The target is a histidine kinase/HSP90-like ATPase domain-containing protein from Spirochaetota.

Target sequence: MILKNYQNMLQINYKVREDMDLFKNVKNGFIEMIFGPRWTYIATVRTFLQNFLSITLADNKWADVISMAASELLENAVKYASEEGTKIQVEHKKEDNKLFLHVENFSYQDNIKILQKEIEFITSGDPQEVYLKKMQEAALRTDGGSQLGLARIRYESNASISFDVEGDLVKVTVIFDLK

Starting minibinder sequence: SRDKELFKQILRAMQDLIARLSEAEKTSDDQKGSAKNIQMIHELLKQITDPDDKKRLTEIYEILLKRFEKLKKRYQ

A model of the two together, with the target as the first chain:
């Protein structure tokens, strides 16, 4: 896991120029972590983000909601990943009062199609109705419901969820309006 | 409103209960946590005043209760 901190200059000396604009925005909270797709990392990352966001946002309720969302996105990344790494980025854009949560991973094409269809369903209707429908589907299955957590995030926080694909690279973004 | 908060609390408890039931069905382990969630959901449902909301949530609750009772019987 590689943690980037604009005040910490421990980074390896390569392609530093692209990071200079990030240094100019040190007042915005920014975290990037890269690690292998292992279930055991998810709890650690969630705990770190919960603590970091509690300080950065001075709001435990938002810290809980966003760290839970990160856990849900990382579970998807591990579940659908090829054997390549996972990247999570957190960006607090204070001027817009928004927080961006990005999770990227490489996936097999069949899994990408499944996830894309699931996210399109999650984002297609009223958040409460979608969450209830996913809850009913999960209740009727012994193996649990797919994407119940993302439906919850959208319902509870009114977050925006988007899905982008470039080749085998999947990027799921959740945007929180911190009002 | 109070119903909106109860609705959110019930859905959170149901999601946790689903996770617990799914795990217990695989490992045969955590009936105590599931029973606590079932009792909590039951008590919260009594407080819902909107009849349509109460009906929708009760239908899901009854499915989960049946899964729990089936699990309990398996360990008697």
């Amino acid at each position: 896991m590689i943690l980037k901190n604009y005040q910490n200059m421990l980074q390896i000396n390569y392609k530093v120029r692209e990071d200079m604009d990030l240094f100019k925005n040190v007042k915005n909270g920014f975290i990037e972590m890269i690690f292998g797709p292992r279930w055991t990392y998810i709890a650690t990352v969630r705990t770190f983000l919960q603590n970091f966001l509690s300080i950065t946002l001075a709001d435990n309720k938002w810290a809980d909601v966003i760290s839970m969302a990160a856990s849900e996105l990382l579970e998807n990344a591990v579940k659908y990943a090829s054997e390549e790494g996972t990247k999570i980025q957190v960006e607090h854009k204070k001027e817009d009062n928004k927080l961006f949560l990005h999770v990227e991973n490489f996936s097999y094409q069949d899994n990408i199609k499944i996830l894309q269809k699931e996210i399109e369903f999650i984002t297609s209707g009223d958040p409460q109705e979608v969450y209830l429908k996913k809850m009913q589907e999960a209740a009727l299955r012994t193996d649990g419901g797919s994407q119940l957590g993302l439906a919850r995030i959208r319902y509870e926080s009114n977050a925006s969820i988007s899905f982008d694909v470039e080749g085998d690279l999947v990027k799921v973004t959740v945007i929180f309006d911190l009002k | 409103s109070r119903d909106k908060e109860l609705f959110k609390q019930i859905l959170r408890a149901m999601q946790d209960l689903i996770a617990r039931l799914s795990e217990a069905e695989k490992t045969s382990d955590d009936q105590k946590g599931s029973a606590k969630n079932i009792q909590m959901i039951h008590e919260l449902l009594k407080q819902i005043t909107d009849p349509d909301d109460k009906k929708r949530l009760t239908e899901i609750y009854e499915i989960l209760l049946k899964r729990f009772e089936k699990l309990k019987k398996r360990y008697q």

All structures here are computed models, and the binding outcomes drawn from them are predictions, not measurements.

Q: The first step makes two changes in the binder's helix 1, Phe7Glu and Leu11Trp. Phe7 rests against the target's Gln128 and Leu132, and Leu11 against its Tyr131, Met135 and Tyr155. Would the pair hurt binding?

A: Yes, it is predicted to hurt, so the starting design stays. Glu7 hydrogen-bonds to Gln128 but leaves Leu132, while Trp11 trades Met135 for Leu132. A charge beside a greasy surface or an oversized ring could each be responsible.

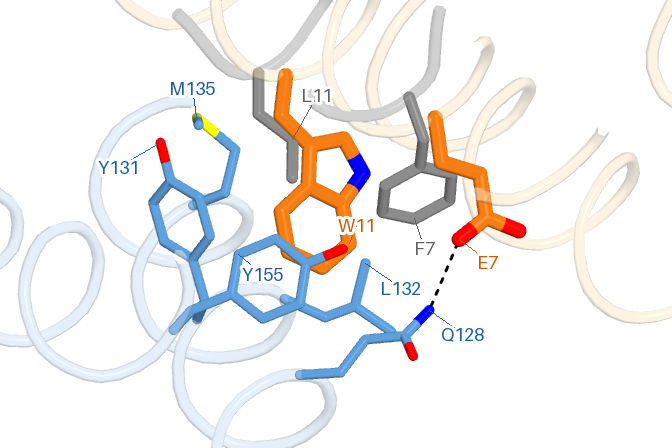
Phe7Glu and Leu11Trp, with old side chains in gray, new ones in orange, and target Gln128, Tyr131, Leu132, Met135 and Tyr155 in blue. Each close-up shows one of several predicted models, with close polar atoms joined by dashes; a bond that most other predictions lack is treated as absent in the text.

Q: The binder's Arg12, in helix 1, forms a salt bridge with target Glu156, and its Arg56, in helix 3, forms one with target Glu129. Would Arg12Leu with Arg56Asn be a gain or a loss?

A: Neither, by prediction, and the pair is not kept. Both bridges vanish, while Leu12 meets target Arg152 and Asn56 meets target Leu132. The bridges may be worth little, or the new contacts may compensate.

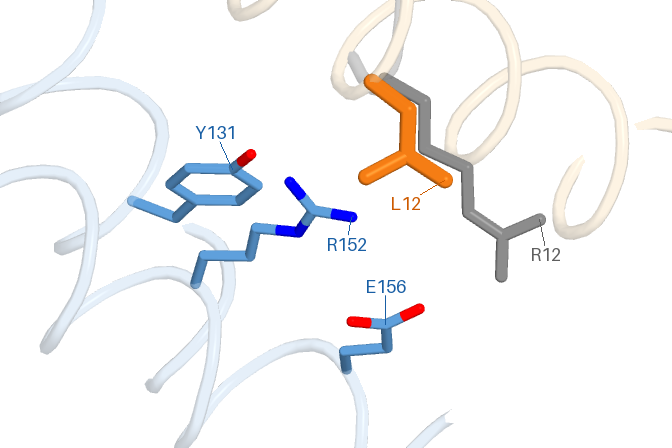
Arg12Leu, with target Tyr131, Arg152 and Glu156.

Q: Lys8, in the binder's helix 1, lies against target Tyr155. Does Lys8Ile send binding up or down, or leave it flat?

A: Flat in the model, so lysine stays. Ile8 touches target Glu156 instead, and binder Lys4 and Phe7 take up contact with Tyr155, perhaps covering for it. Binder Gln15 also loses its hydrogen bond to target Tyr131.

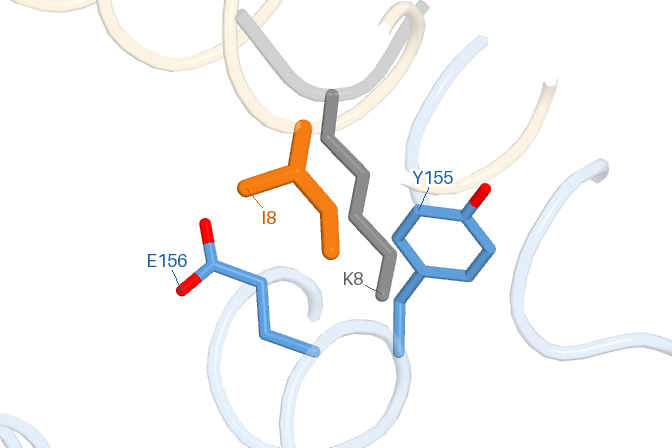
Lys8Ile, with target Tyr155 and Glu156.

Q: This step combines Ser22Asn in helix 1 with Asp53Leu in helix 3, two binder positions without steady target contact. A colleague thinks the variant binds more poorly than the best design so far. Is that true?

A: No, it is predicted to bind more strongly, and both changes carry forward. Asn22 only grazes target Arg141, and Leu53 brushes target Gln128 and Leu132. Elsewhere, binder Phe7 gains the target's Tyr131 and Tyr155, binder Lys8 and Leu11 leave Tyr155, and binder Gln15 moves its hydrogen bond from Tyr131 to target Arg152. Replacing a charge near Leu132 with a hydrocarbon may help the interface settle, but neither change can be credited alone.

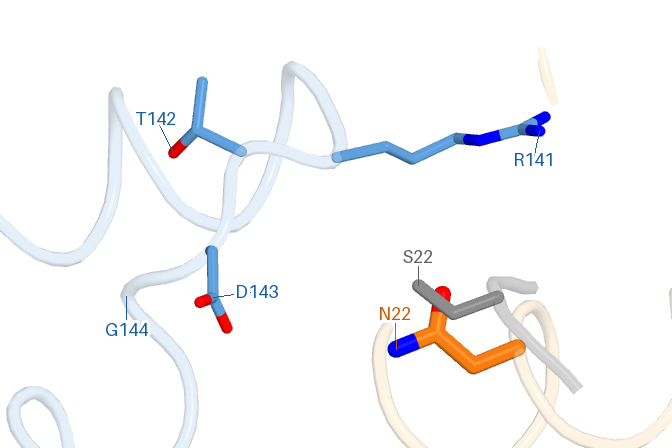
Ser22Asn, with target Arg141, Thr142, Asp143 and Gly144.

Q: In the best design so far, Arg56 pairs with target Glu129 and also leans on target Leu132. Would Arg56Val hurt how the binder sticks?

A: Yes, the prediction is weaker binding, and arginine stays. Val56 keeps the Leu132 contact but cannot form the salt bridge. Since the variant containing Asn56 loses that bridge without a net penalty, the trouble may lie partly with valine, which branches close to the backbone and suits helices poorly.

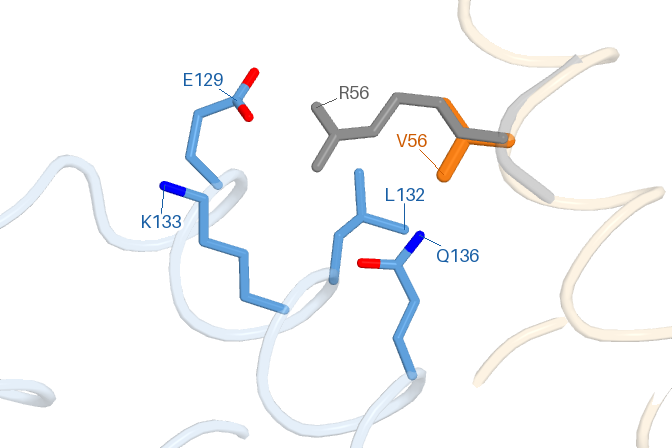
Arg56Val, with target Glu129, Leu132, Lys133 and Gln136.

Q: Binder Phe7 now sits among the target's Gln128, Tyr131, Leu132 and Tyr155. Binder Arg12 bridges to target Glu156 while lying against the similarly charged target Arg152. Would Phe7Trp with Arg12His be a gain or a loss?

A: A predicted loss, so both are set aside. Trp7 adds a hydrogen bond to Tyr155 but loses Tyr131, and His12 hydrogen-bonds to Arg152 and Glu156. The larger ring at position 7 may fit less well, though this step alone cannot separate the changes.

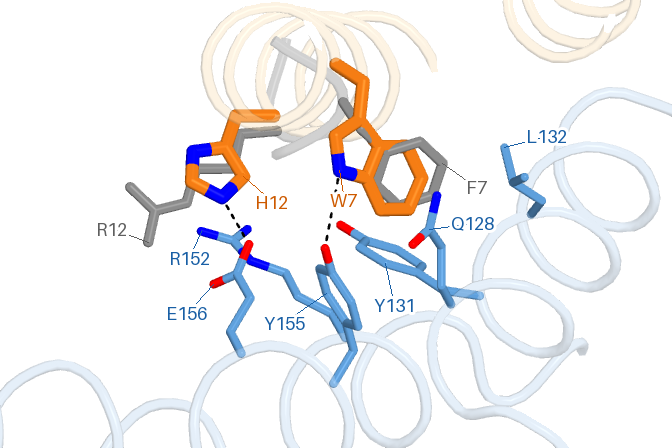
Phe7Trp and Arg12His, with target Gln128, Tyr131, Leu132, Arg152, Tyr155 and Glu156.

Q: Ile18, in the binder's helix 1, covers the target's Ala138 and Ala139. Up, down or flat: what does Ile18Phe do to binding?

A: Down, as computed, and isoleucine remains. Phe18 keeps Ala138 and reaches target Met135 but leaves Ala139, and binder Arg67 loses its hydrogen bond to the Ala139 backbone. Alanines let a helix approach closely, so a bulky ring probably disturbs the fit, despite contacts gained elsewhere.

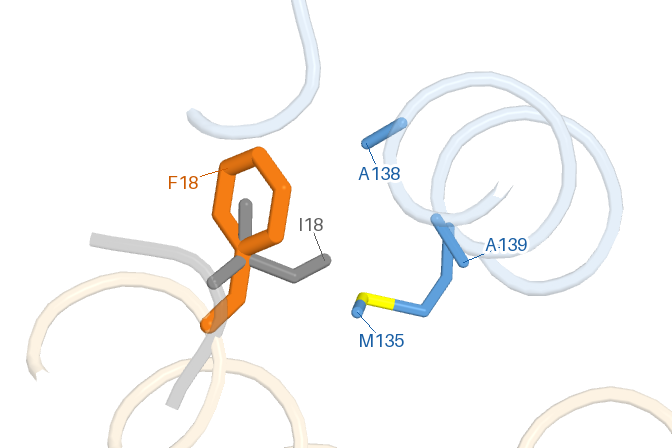
Ile18Phe, with target Met135, Ala138 and Ala139.

Q: Phe7Arg replaces the binder ring that touches the target's Gln128, Tyr131, Leu132 and Tyr155. A colleague expects poorer binding than with the best design so far. Do the predictions agree?

A: They do, and phenylalanine stays. Arg7 hydrogen-bonds to Gln128 and Tyr155 but gives up Tyr131 and Leu132. Hydrogen bonds must compete with water, and here they apparently fail to repay the lost hydrophobic packing.

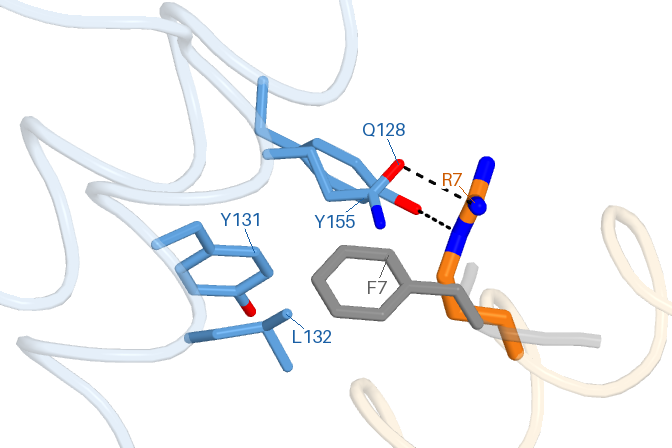
Phe7Arg, with target Gln128, Tyr131, Leu132 and Tyr155.

Q: Now Arg12His comes alone, replacing the binder arginine that touches target Arg152 and pairs with target Glu156. Would it hurt binding?

A: No, the model shows no real effect, and the change is not adopted. His12 hydrogen-bonds to both residues, plausibly balancing the lost salt bridge with relief from charge repulsion. This points to Phe7Trp as the likely source of the loss when the two come together.

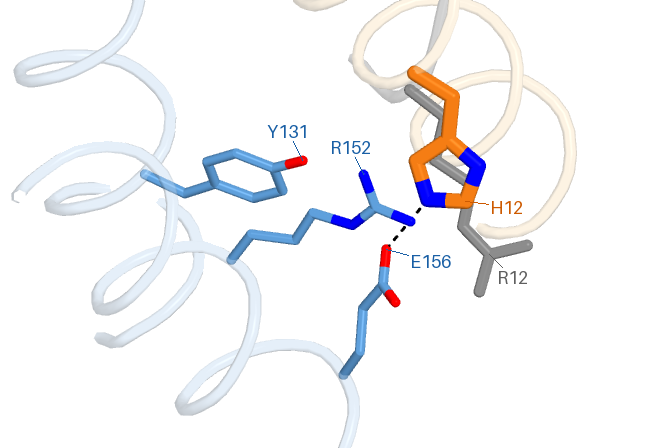
Arg12His, with target Tyr131, Arg152 and Glu156.

Q: Binder Lys8 now touches target Glu156, while Ile63, in the binder's helix 3, rests on the target's Ala139 and Leu140. Is Lys8Gln with Ile63Lys a gain or a loss?

A: A loss in predicted binding, and neither is kept. Gln8 still touches Glu156, whereas Lys63 retains only Leu140. Because position 8 tolerates isoleucine, suspicion falls on the charge placed against a nonpolar patch at 63, although that change is not tested alone.

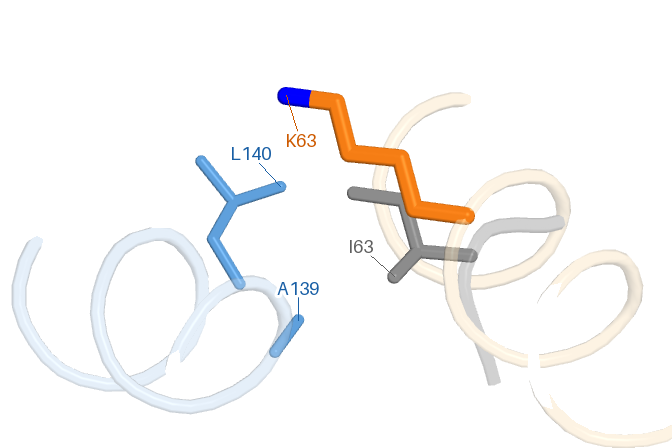
Ile63Lys, with target Ala139 and Leu140.

Q: Binder Leu11 nestles against the target's Tyr131 and Met135. With Leu11Met, is binding up, down or flat?

A: Up, by prediction, and Met11 joins the best design so far. It holds both contacts and adds target Leu132. Methionine is hydrophobic like leucine but longer and unbranched, which probably lets it follow this surface more closely.

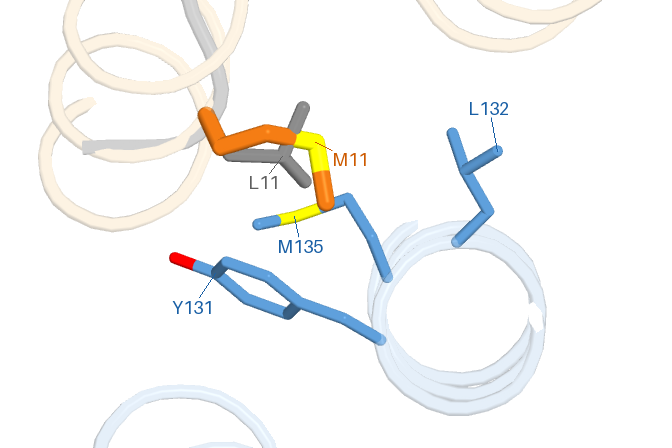
Leu11Met, with target Tyr131, Leu132 and Met135.

Q: Asp29 sits in a binder loop and makes no lasting contact with the target. Is it true, as a colleague suspects, that Asp29Phe weakens binding?

A: No, the computed binding is stronger, and the change carries forward. Phe29 makes no lasting contact either, and the only addition is binder Lys8 settling against target Glu156. The contacts do not explain this result.

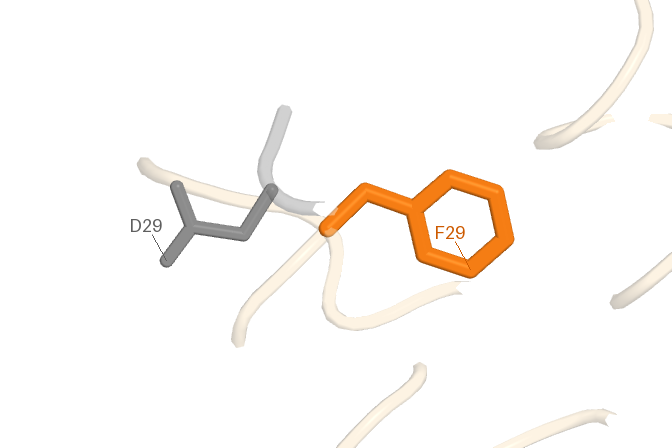
Asp29Phe, with no target residue near enough to be drawn.

Q: Ile60, in the binder's helix 3, lies across the target's Met135 and Gln136. Would Ile60Leu hurt the binder's hold?

A: No, little effect is predicted, and isoleucine stays. Leu60 touches the same residues, although binder Leu57 slips off target Leu132. The site seems to accept either shape of medium-sized hydrophobic side chain.

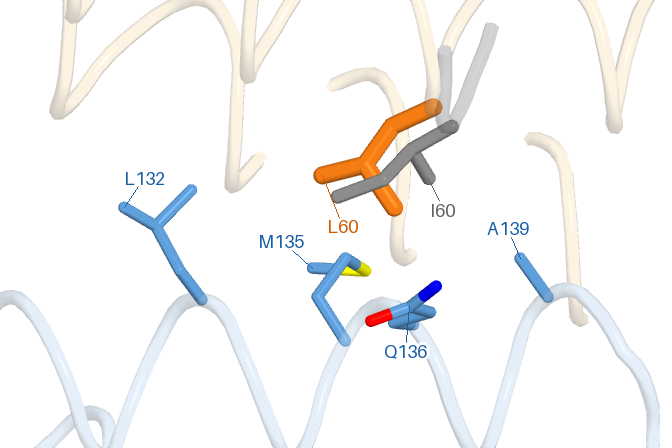
Ile60Leu, with target Leu132, Met135, Gln136 and Ala139.

Q: Glu25, in the binder's helix 1, touches target Thr142, and binder Arg56 still engages the target's Glu129 and Leu132. Would Glu25Ile with Arg56Leu be a gain or a loss?

A: Neither one in the model, so the pair is left behind. Ile25 keeps Thr142, and Leu56 keeps Leu132 without the salt bridge. Leucine suits helices better than valine, which fits the idea that the bridge is dispensable, though Ile25 could be masking a cost.

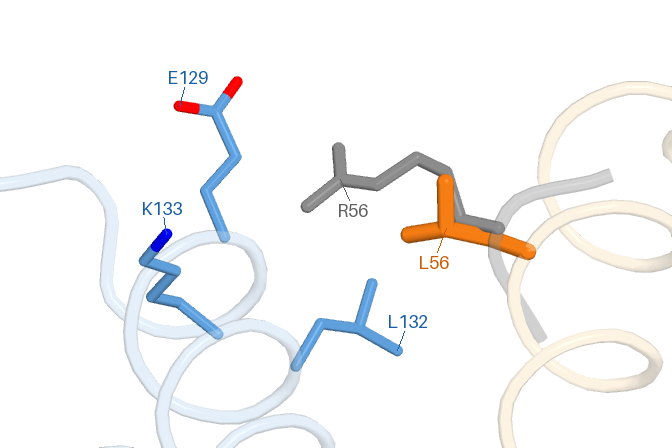
Arg56Leu, with target Glu129, Leu132 and Lys133.

Q: Leu57, in the binder's helix 3, presses against target Leu132. Does Leu57Asp move binding up or down, or leave it flat?

A: Down, the prediction says, and leucine is retained. Asp57 hardly reaches Leu132, while binder Gln15 and Ile18 pick up target Met135. A short, charged side chain likely covers Leu132 poorly and is costly to shield from water.

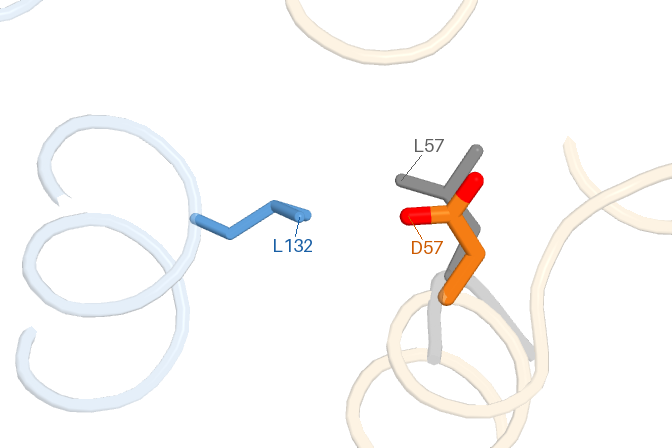
Leu57Asp, with target Leu132.

Q: Glu25Asp shortens the binder side chain that rests on target Thr142. A colleague thinks this binds more poorly than the best design so far. Is that so?

A: No, predicted binding is comparable, and glutamate stays. Asp25 exchanges the Thr142 contact for a salt bridge with target Arg141, apparently an even trade on this target loop.

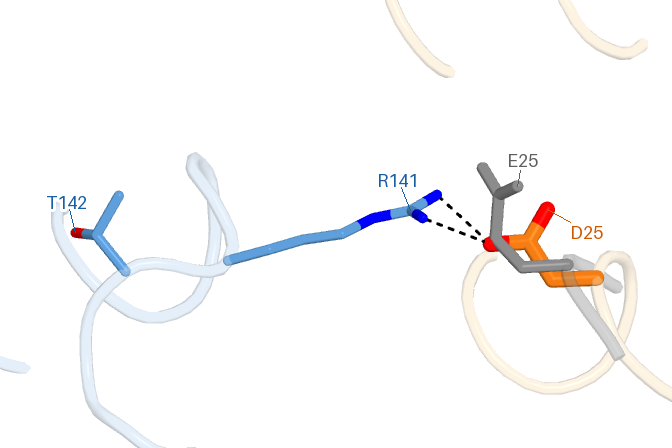
Glu25Asp, with target Arg141 and Thr142.

The best design overall carries Leu11Met, Ser22Asn, Asp29Phe and Asp53Leu. It is predicted to bind far better than the starting design, and its interface is modelled with confidence.

Final sequence: SRDKELFKQIMRAMQDLIARLNEAEKTSFDQKGSAKNIQMIHELLKQITDPDLKKRLTEIYEILLKRFEKLKKRYQ

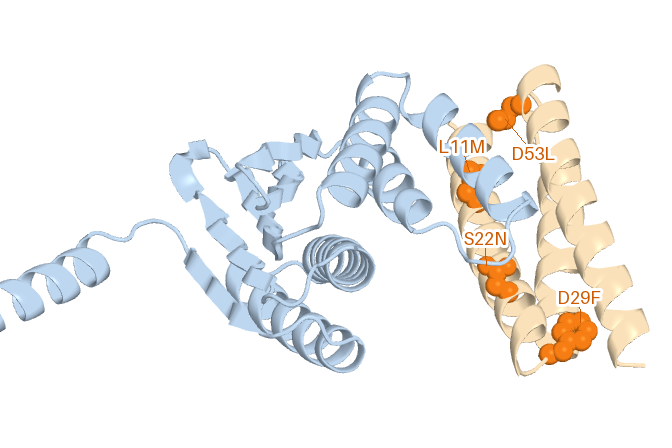
The whole final complex, with the target in pale blue, the binder in pale orange and side chains that differ from the start as orange spheres.

The predictions favor a binder whose helices 1 and 3 lay well-fitted hydrophobic side chains along the target's helical stretch from Gln128 to Leu140. On helix 1, that means phenylalanine at 7 against the target's Tyr131, Leu132 and Tyr155, methionine at 11 reaching its Tyr131, Leu132 and Met135, and isoleucine at 18 over its Ala138 and Ala139. On helix 3, it means leucine at 57, isoleucine or leucine at 60, and probably a nonpolar residue at 63. Binder Met14 and Leu64 add packing, while binder Gln15 hydrogen-bonds to target Arg152 and binder Arg67 to the target backbone, but no step tests alternatives to these.

The binder's Asn22 and Leu53 are favored as a pair, and its Phe29 for reasons the contacts leave open. Binder positions 8, 12 and 25 appear tolerant, and no tested salt bridge looks essential. The predictions argue against charges at binder positions 7 and 57 and probably 63, phenylalanine at 18, valine at 56 and, most likely, tryptophan at 7.